# Mutations at a nanobody interface with a VRR-NUC domain-containing protein

The target was a VRR-NUC domain-containing protein from metagenomes.

Target sequence, possibly a single domain: MKEADLKRTVQEYLDWGQNQGRWLYLRLNAGNFIEVRGNTRRRVMGCQPGTSDFVVITNISTSFIELKSEKGKQSETQKEFQAKVEELGCYYFIIRSIEKLMEVLE

Starting nanobody, numbered sequentially along the chain: QVQLVESGGGLAKPGGSLRLSCVATGTTVKDNPMGWYRQAPGKDRELVAEIFSSGYTHYADSVKGRFTISRDDAKNAVYLQMSDLKSEDTAVYYCNILDRSGSYGSFGGKSYWGQGTRVTVSS

Predicted complex (target, then binder):
Amino acid sequence: MKEADLKRTVQEYLDWGQNQGRWLYLRLNAGNFIEVRGNTRRRVMGCQPGTSDFVVITNISTSFIELKSEKGKQSETQKEFQAKVEELGCYYFIIRSIEKLMEVLE
Amino acid sequence: QVQLVESGGGLAKPGGSLRLSCVATGTTVKDNPMGWYRQAPGKDRELVAEIFSSGYTHYADSVKGRFTISRDDAKNAVYLQMSDLKSEDTAVYYCNILDRSGSYGSFGGKSYWGQGTRVTVSS
């Protein structure tokens, strides 16, 4: 499966489960954005660096989902984020295939 | 206006085969995930098979190896080929599409359902 197809398939799966009431999920945007209004630019702050791509919330768990290509590695800020959420009792998963995502959210 | 029309249900004997069809209008099957669900009397609706816009397919354990979901983009249709039918396959089968053609920022699209087609498997 191509990486672009993985991202689309993951979001379709998460949308589908949410529409069925299995979870609430949020797409998380790390880093900062530039808002452009006419001749004016300003910085708009997103989530902290290292934040995962998604969070999936069920009645019994909260899971942070980091999508990676087959060879992709966590950054240092991503490792720090993982340690913090796991310390607080949440799950953190590195997902390289839709099959693995389905397995961990079962 | 999105509409799904199922057909192909009916009576079958154990070990037999049926092919269900679902034709979509008002949206495209190529661009949206679709699935087949079933509901037996007194039970909750359950997933049978699904096909994502990428073409990736997934099956419930109870039907793996017996059922096949497929898509025909030209006919704007999704199919469920059912083989080696068993009495526990008796149910109303529903086609579902998650129509994601709305604006970005909506809650991930909207599900539409067909009216269902009945499959009965009895000796």

Nothing was measured: the structures were predicted, and every statement about binding was inferred from them.

## CDR2 and the neighbouring loops

Round 1 introduced S53→F/Y56→L/R100→D and was predicted to be strongly deleterious. In the starting binder's CDR2, S53 had hydrogen-bonded to target R8 and E12, and Y56 had rested against target M1, I98 and E99. In CDR3, R100 had formed salt bridges with target E12 and D15. The variant could not be placed reliably. Losing a hydroxyl and facing acids with an acid were plausible costs, although the mutations could not be judged separately.

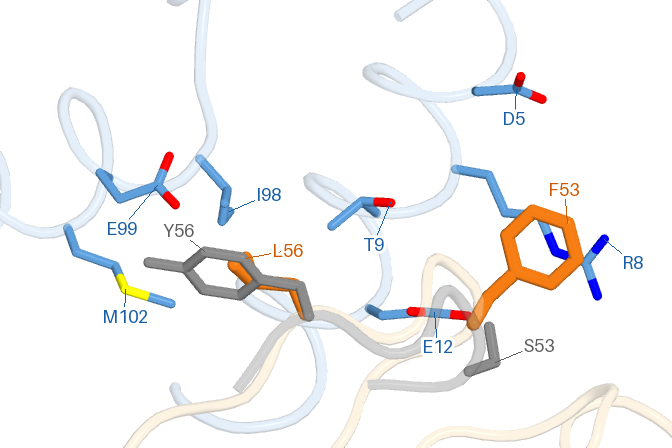
Y56→L/S53→F near target R8, E12, I98 and E99, with old side chains in gray, new ones in orange and target residues in blue. Dashes in these pictures mark polar contacts in a single prediction; the text follows the consensus of the predictions, so the two can differ.

In round 2, F52→M/F107→M/G109→S was level with the start by the score and was not kept. Binder F52 had spanned target T9, E12, Y13, W16 and M102, whereas methionine reached only Y13 and W16. The CDR3 mutations removed only glancing contacts. The binder shifted and lost several hydrogen bonds, perhaps offset by a new hydrogen bond from its E50 to target W16 and a salt bridge to target R22.

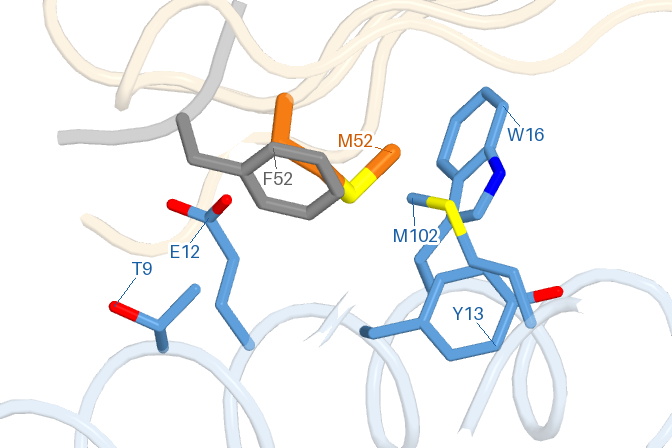
F52→M beside target T9, E12, Y13, W16 and M102.

F52→L/Y56→E/S111→K, in round 3, was predicted to be neutral and was set aside. Leucine made hydrophobic contact with target Y13, I98 and M102. Glutamate still lay against target I98 and E99, despite sharing the latter's charge. In CDR3, K111 replaced a faint contact with a hydrogen bond to the backbone of target N19, so gains may have balanced losses.

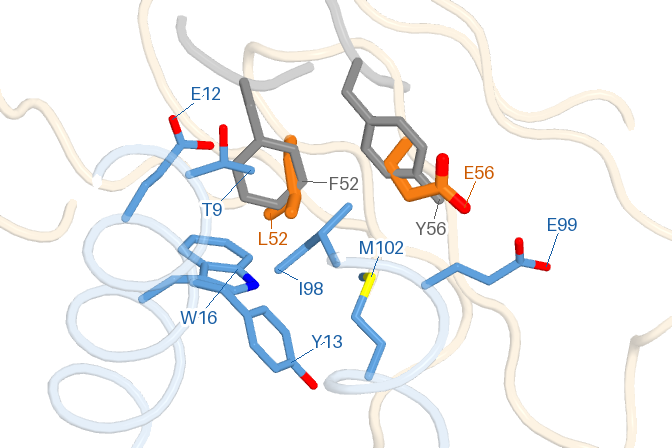
F52→L/Y56→E with target Y13, W16, I98, E99 and M102.

Round 4 combined D31→Q/P33→S/Y56→S and proved far inferior by the score. In the binder's CDR1, D31 had grazed target E12, and P33 had sat against target E12 and W16. No dependable binding position emerged for the variant. Exchanging both proline and tyrosine for small, polar serines probably removed useful packing surface.

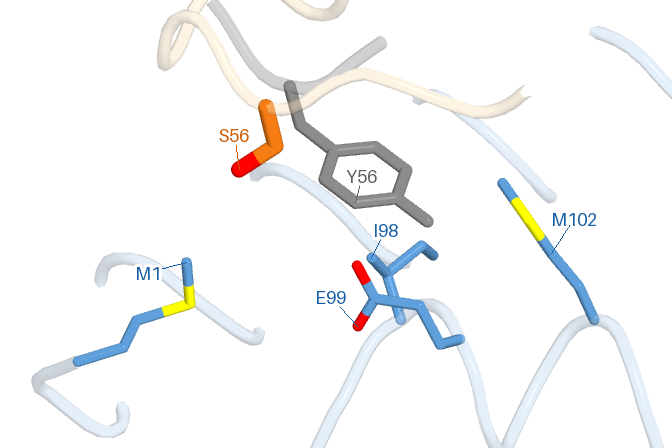
Y56→S facing target M1, I98, E99 and M102.

## CDR3 and the surroundings of target W16

The single CDR3 mutation of round 5, G109→R, was predicted to be neutral and was not retained. Where glycine had only brushed target N19, arginine hydrogen-bonded to it through the backbone and formed a salt bridge with target D15. Binder F52 and N96, however, lost their contacts with target W16, which may have cancelled the gain.

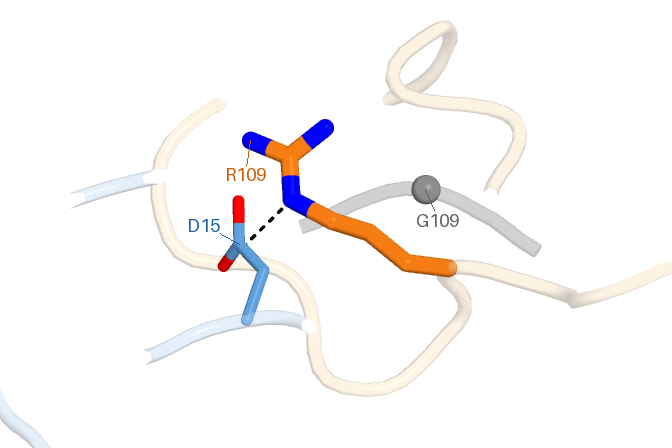
G109→R next to target D15.

For P33→Y/M34→V/E50→L, in round 6, the prediction was severely deleterious. Binder P33 in CDR1 and E50 in CDR2 had both lain against target W16, which binder M34 had scarcely reached. The new complex was too uncertain to interpret. A bulky tyrosine in place of compact proline may have crowded the target helix, but that mutation was never tested alone.

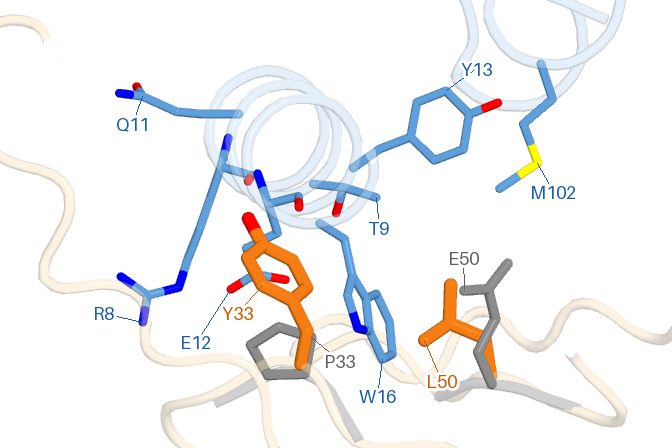
P33→Y/E50→L, laid onto the earlier design's pose, near target E12, Y13 and W16.

Round 7 tested Y104→S/G105→Y in CDR3, which was equivalent to the start by the score and was dropped. Neither position held a steady contact with the target before or after, consistent with this stretch contributing little to the interface.

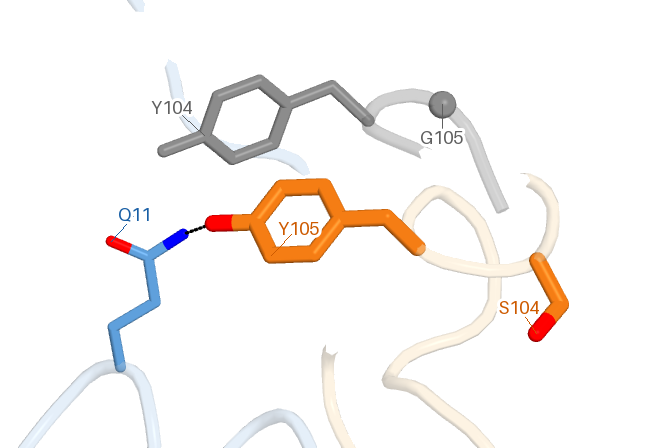
Y104→S/G105→Y near target Q11, with the old binder laid onto the new pose.

With S53→R/L98→G, round 8 was inferior by the score. Arginine kept the backbone hydrogen bond to target E12 but lost the serine's side-chain bonds to target R8 and E12. In CDR3, L98 had covered target D15, W16 and N19, while glycine hardly reached W16. The binder moved, and its R100 lost the salt bridge to target E12. Either mutation could have been responsible.

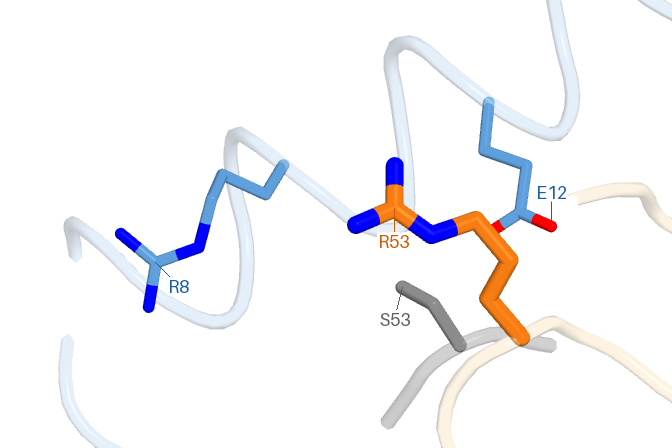
S53→R beside target R8 and E12.

In round 9, N96→Y at the base of CDR3 was predicted to be beneficial, and the variant replaced the start as the best design so far. Asparagine had hydrogen-bonded to target W16; tyrosine instead packed against that ring and hydrogen-bonded to target Q20. Binder Y37 and S111 also came against target W16, while binder P33 and E50 lost touch with it. A broad aromatic face with a polar tip apparently suited this tryptophan and its neighbouring glutamine.

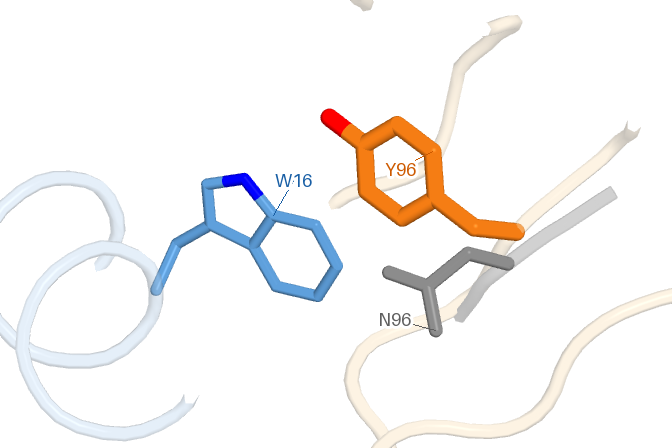
N96→Y against target W16.

Round 10 added G109→R/S111→D to that design; the result was superior by the score, and both mutations were carried forward. Arginine preserved the backbone hydrogen bond to target N19 and added a salt bridge to target D15. Aspartate kept the serine's hydrogen bond to target N19 but left target W16, where binder P33, E50 and F52 regained contact. Since G109→R alone had been neutral, the gain may have depended on D111, on the Y96 background or on their combination with arginine.

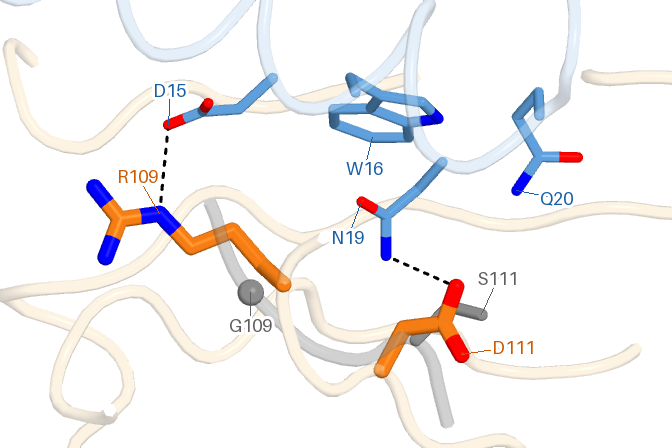
G109→R/S111→D with target D15, W16, N19 and Q20.

E50→L/Y96→L followed in round 11 and was far inferior by the score to the best design so far. Both leucines still touched target W16, but the hydrogen bond from binder Y96 to target Q20 disappeared, and binder F52 drew away from the tryptophan. Hydrophobic contact alone seemed insufficient at this pair of positions.

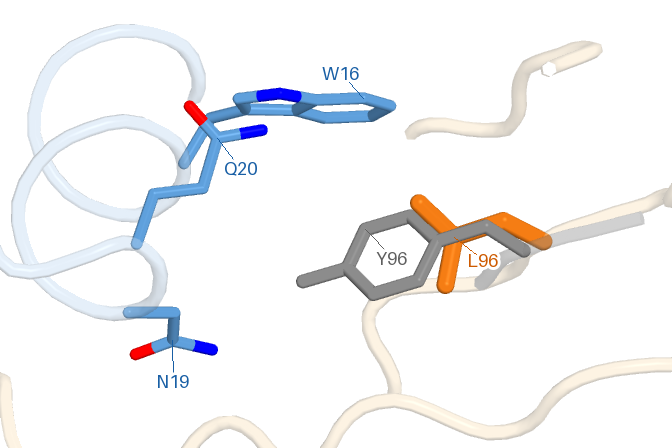
Y96→L near target W16, N19 and Q20.

Round 12, S54→G/Y96→H/Y104→L, was predicted to be highly deleterious. Each mutation removed a hydroxyl and a hydrogen bond: binder S54 had bonded to target T9, binder Y96 to target Q20, and binder Y104, in the best design so far, to target Y25. Histidine remained against target W16 but, like leucine, made no bond to Q20. The individual costs could not be separated.

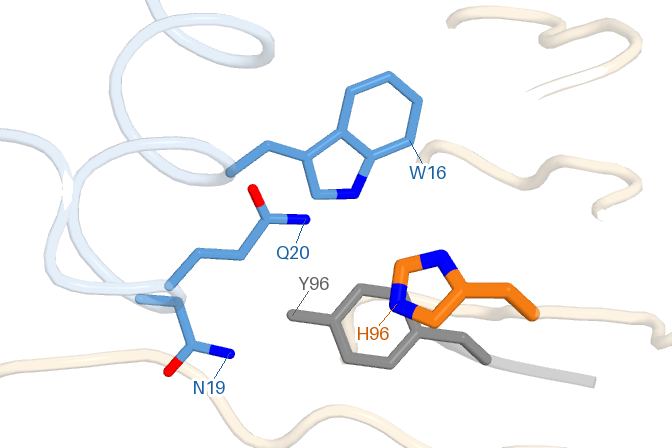
Y96→H alongside target W16, N19 and Q20.

## The CDR2 face and the CDR3 rim

Y56→R, alone in round 13, was greatly inferior by the score. Tyrosine had nestled against target M1, I98 and E99 and hydrogen-bonded to E99. With arginine, no trustworthy arrangement of the complex was found. A positive charge might have seemed a match for target E99, but it evidently could not replace the tyrosine's fit to this partly hydrophobic patch.

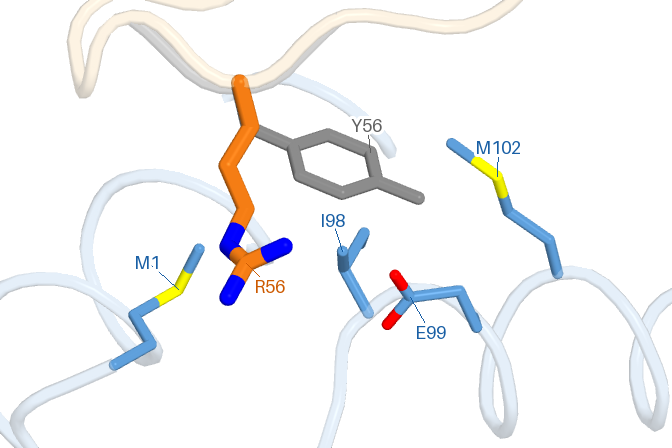
Y56→R, laid onto the earlier design's pose, near target M1, I98, E99 and M102.

The pair S53→R/Y104→Q in round 14 was predicted to be sharply deleterious. It replaced the serine that bonded to target R8 and E12 and the tyrosine that bonded to target Y25, leaving the binder's placement uncertain. Other variants tolerated the loss of Y104, so suspicion fell on R53, a long cation introduced beside the target's own R8.

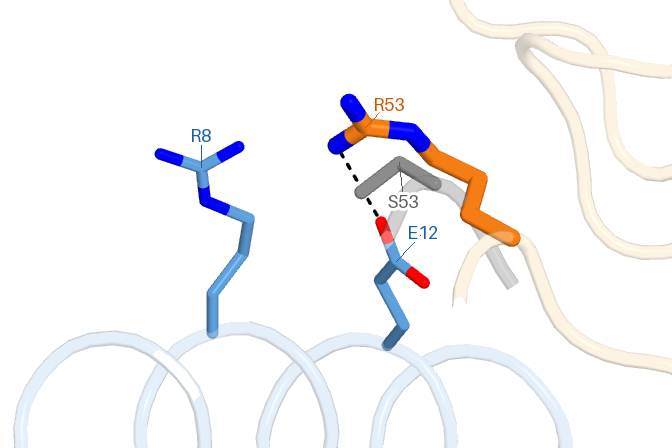
S53→R with target R8 and E12.

Round 15 brought M34→L/E50→F, which was inferior by the score. Leucine lost the methionine's marginal contact with target W16, while phenylalanine lay against that ring as glutamate had. Nearby, binder P33 lost target W16 and binder Y96 lost its bond to target Q20, suggesting that the added bulk may have disturbed its neighbours.

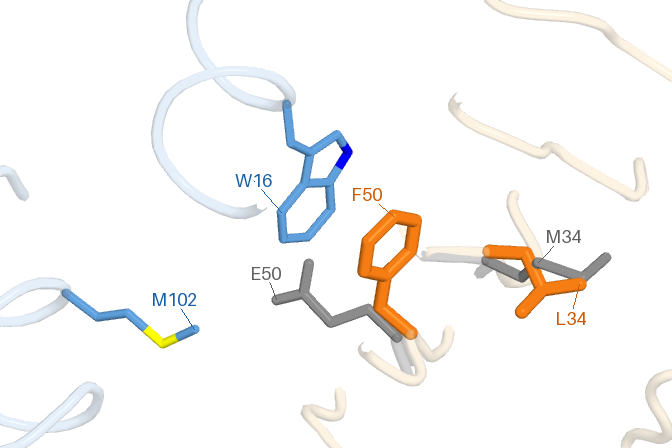
M34→L/E50→F near target W16 and M102.

In round 16, E50→L/F52→I was predicted to be deleterious. Leucine reached target Y13 as well as W16, but isoleucine retained only target E12 from the phenylalanine's broad footprint. Hydrogen bonds from binder D31 and S53 to target R8, and from binder S54 to target T9, also vanished. The shorter, branched isoleucine may have seated CDR2 poorly, though its effect was not isolated.

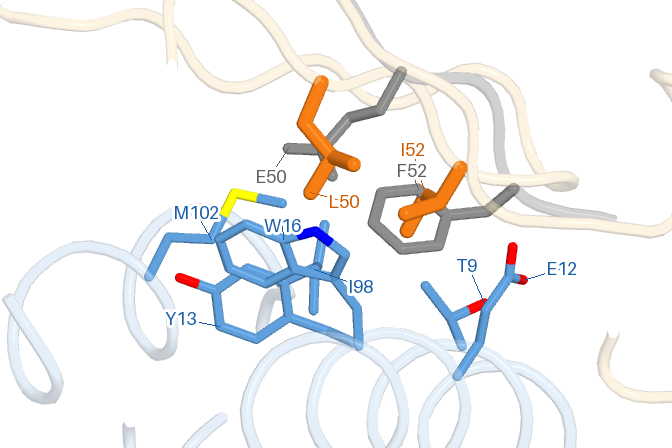
E50→L/F52→I among target T9, E12, Y13, W16 and M102.

On its own, E50→M in round 17 was comparable by the score to the best design so far, and glutamate stayed. Methionine kept the contact with target W16 and added target Y13, while binder F52 lost the tryptophan. The charge at position 50 thus appeared dispensable, with no net return from added hydrophobicity.

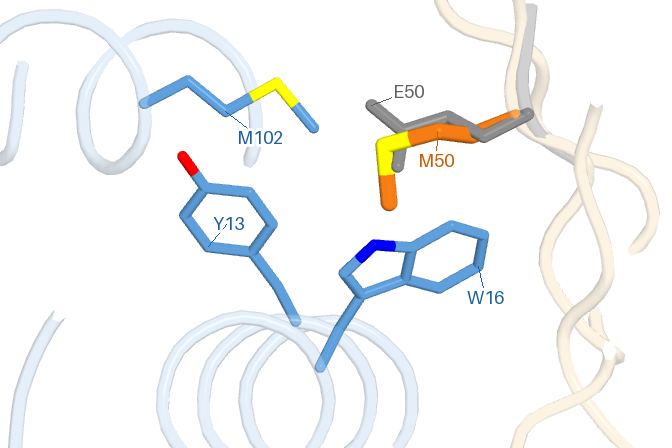
E50→M beside target Y13, W16 and M102.

Round 18 joined F52→Y/Y104→N/G108→H, a combination that was predicted to be beneficial and was carried forward whole. Tyrosine preserved the phenylalanine's entire footprint. In CDR3, N104 gave up the bond to target Y25, whereas H108 settled against target N19, which glycine had only skimmed. Binder F107 gained contact with target L26, and framework residue L47 with target W16. This wider packing may explain the gain, which could not be assigned to one mutation.

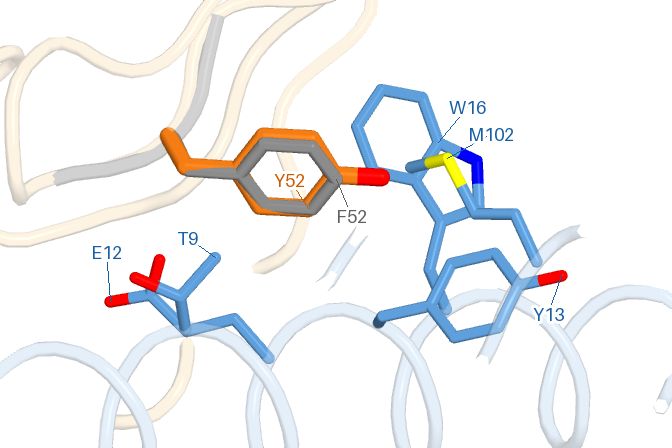
F52→Y against target T9, E12, Y13, W16 and M102.

Y56→S, tested singly in round 19, was far inferior by the score. Tyrosine had covered target M1, T9, I98 and E99 and hydrogen-bonded to E99, while serine made only slight contact with M1 and I98. A hydroxyl on so short a side chain apparently could not span the gap.

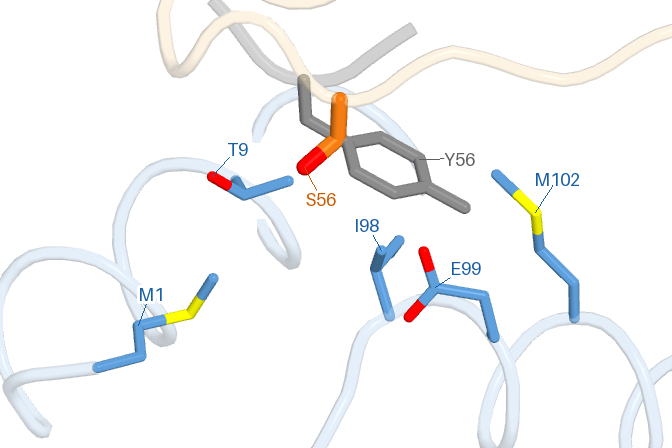
Y56→S near target M1, T9, I98, E99 and M102.

## The interface as a whole

The best design overall came from round 18 and carried F52→Y/N96→Y/Y104→N/G108→H/G109→R/S111→D. It was far superior to the start by the score, and its interface was predicted with confidence.

Final sequence: QVQLVESGGGLAKPGGSLRLSCVATGTTVKDNPMGWYRQAPGKDRELVAEIYSSGYTHYADSVKGRFTISRDDAKNAVYLQMSDLKSEDTAVYYCYILDRSGSNGSFHRKDYWGQGTRVTVSS

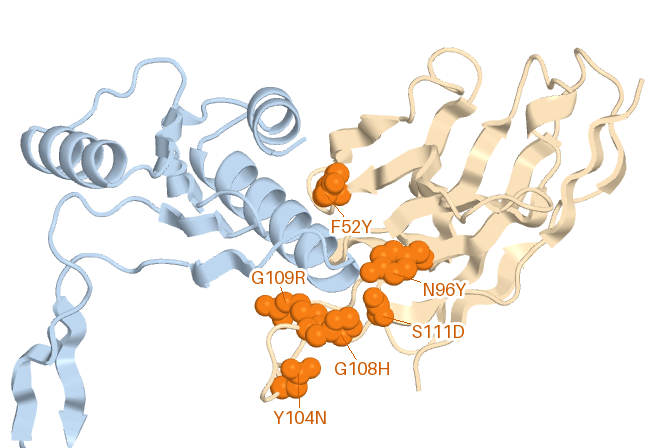
The final complex, with the target in pale blue, the binder in pale orange and side chains that differ from the start as orange spheres.

The predictions favored a binder that surrounded target W16 using P33, Y37, L47, E50, Y52, Y96 and L98. The clearest single gain was tyrosine at binder position 96, which combined ring packing with a hydrogen bond to target Q20. At position 52, an aromatic side chain gave the broadest contact, although methionine and leucine were tolerated in combinations. Position 50 accepted glutamate or methionine. Position 56 was well served by tyrosine against target M1, I98 and E99, although glutamate was tolerated in one combination.

Around this core, the favored designs matched the polar side of the target helix. Small hydroxyl side chains at binder positions 53 and 54 met target R8, T9 and E12, and arginines at binder positions 100 and 109 engaged the acidic patch of target E12 and D15. Binder H108 and D111 contacted target N19.

The predictions argued most directly against serine or arginine at binder position 56. Evidence from combined mutations also discouraged bulky residues at 53, leucine or phenylalanine at 50, leucine or histidine at 96, glycine at 54 or 98, an acid at 100, and replacement of P33. A new contact tended to help little when it came at the expense of those already in place.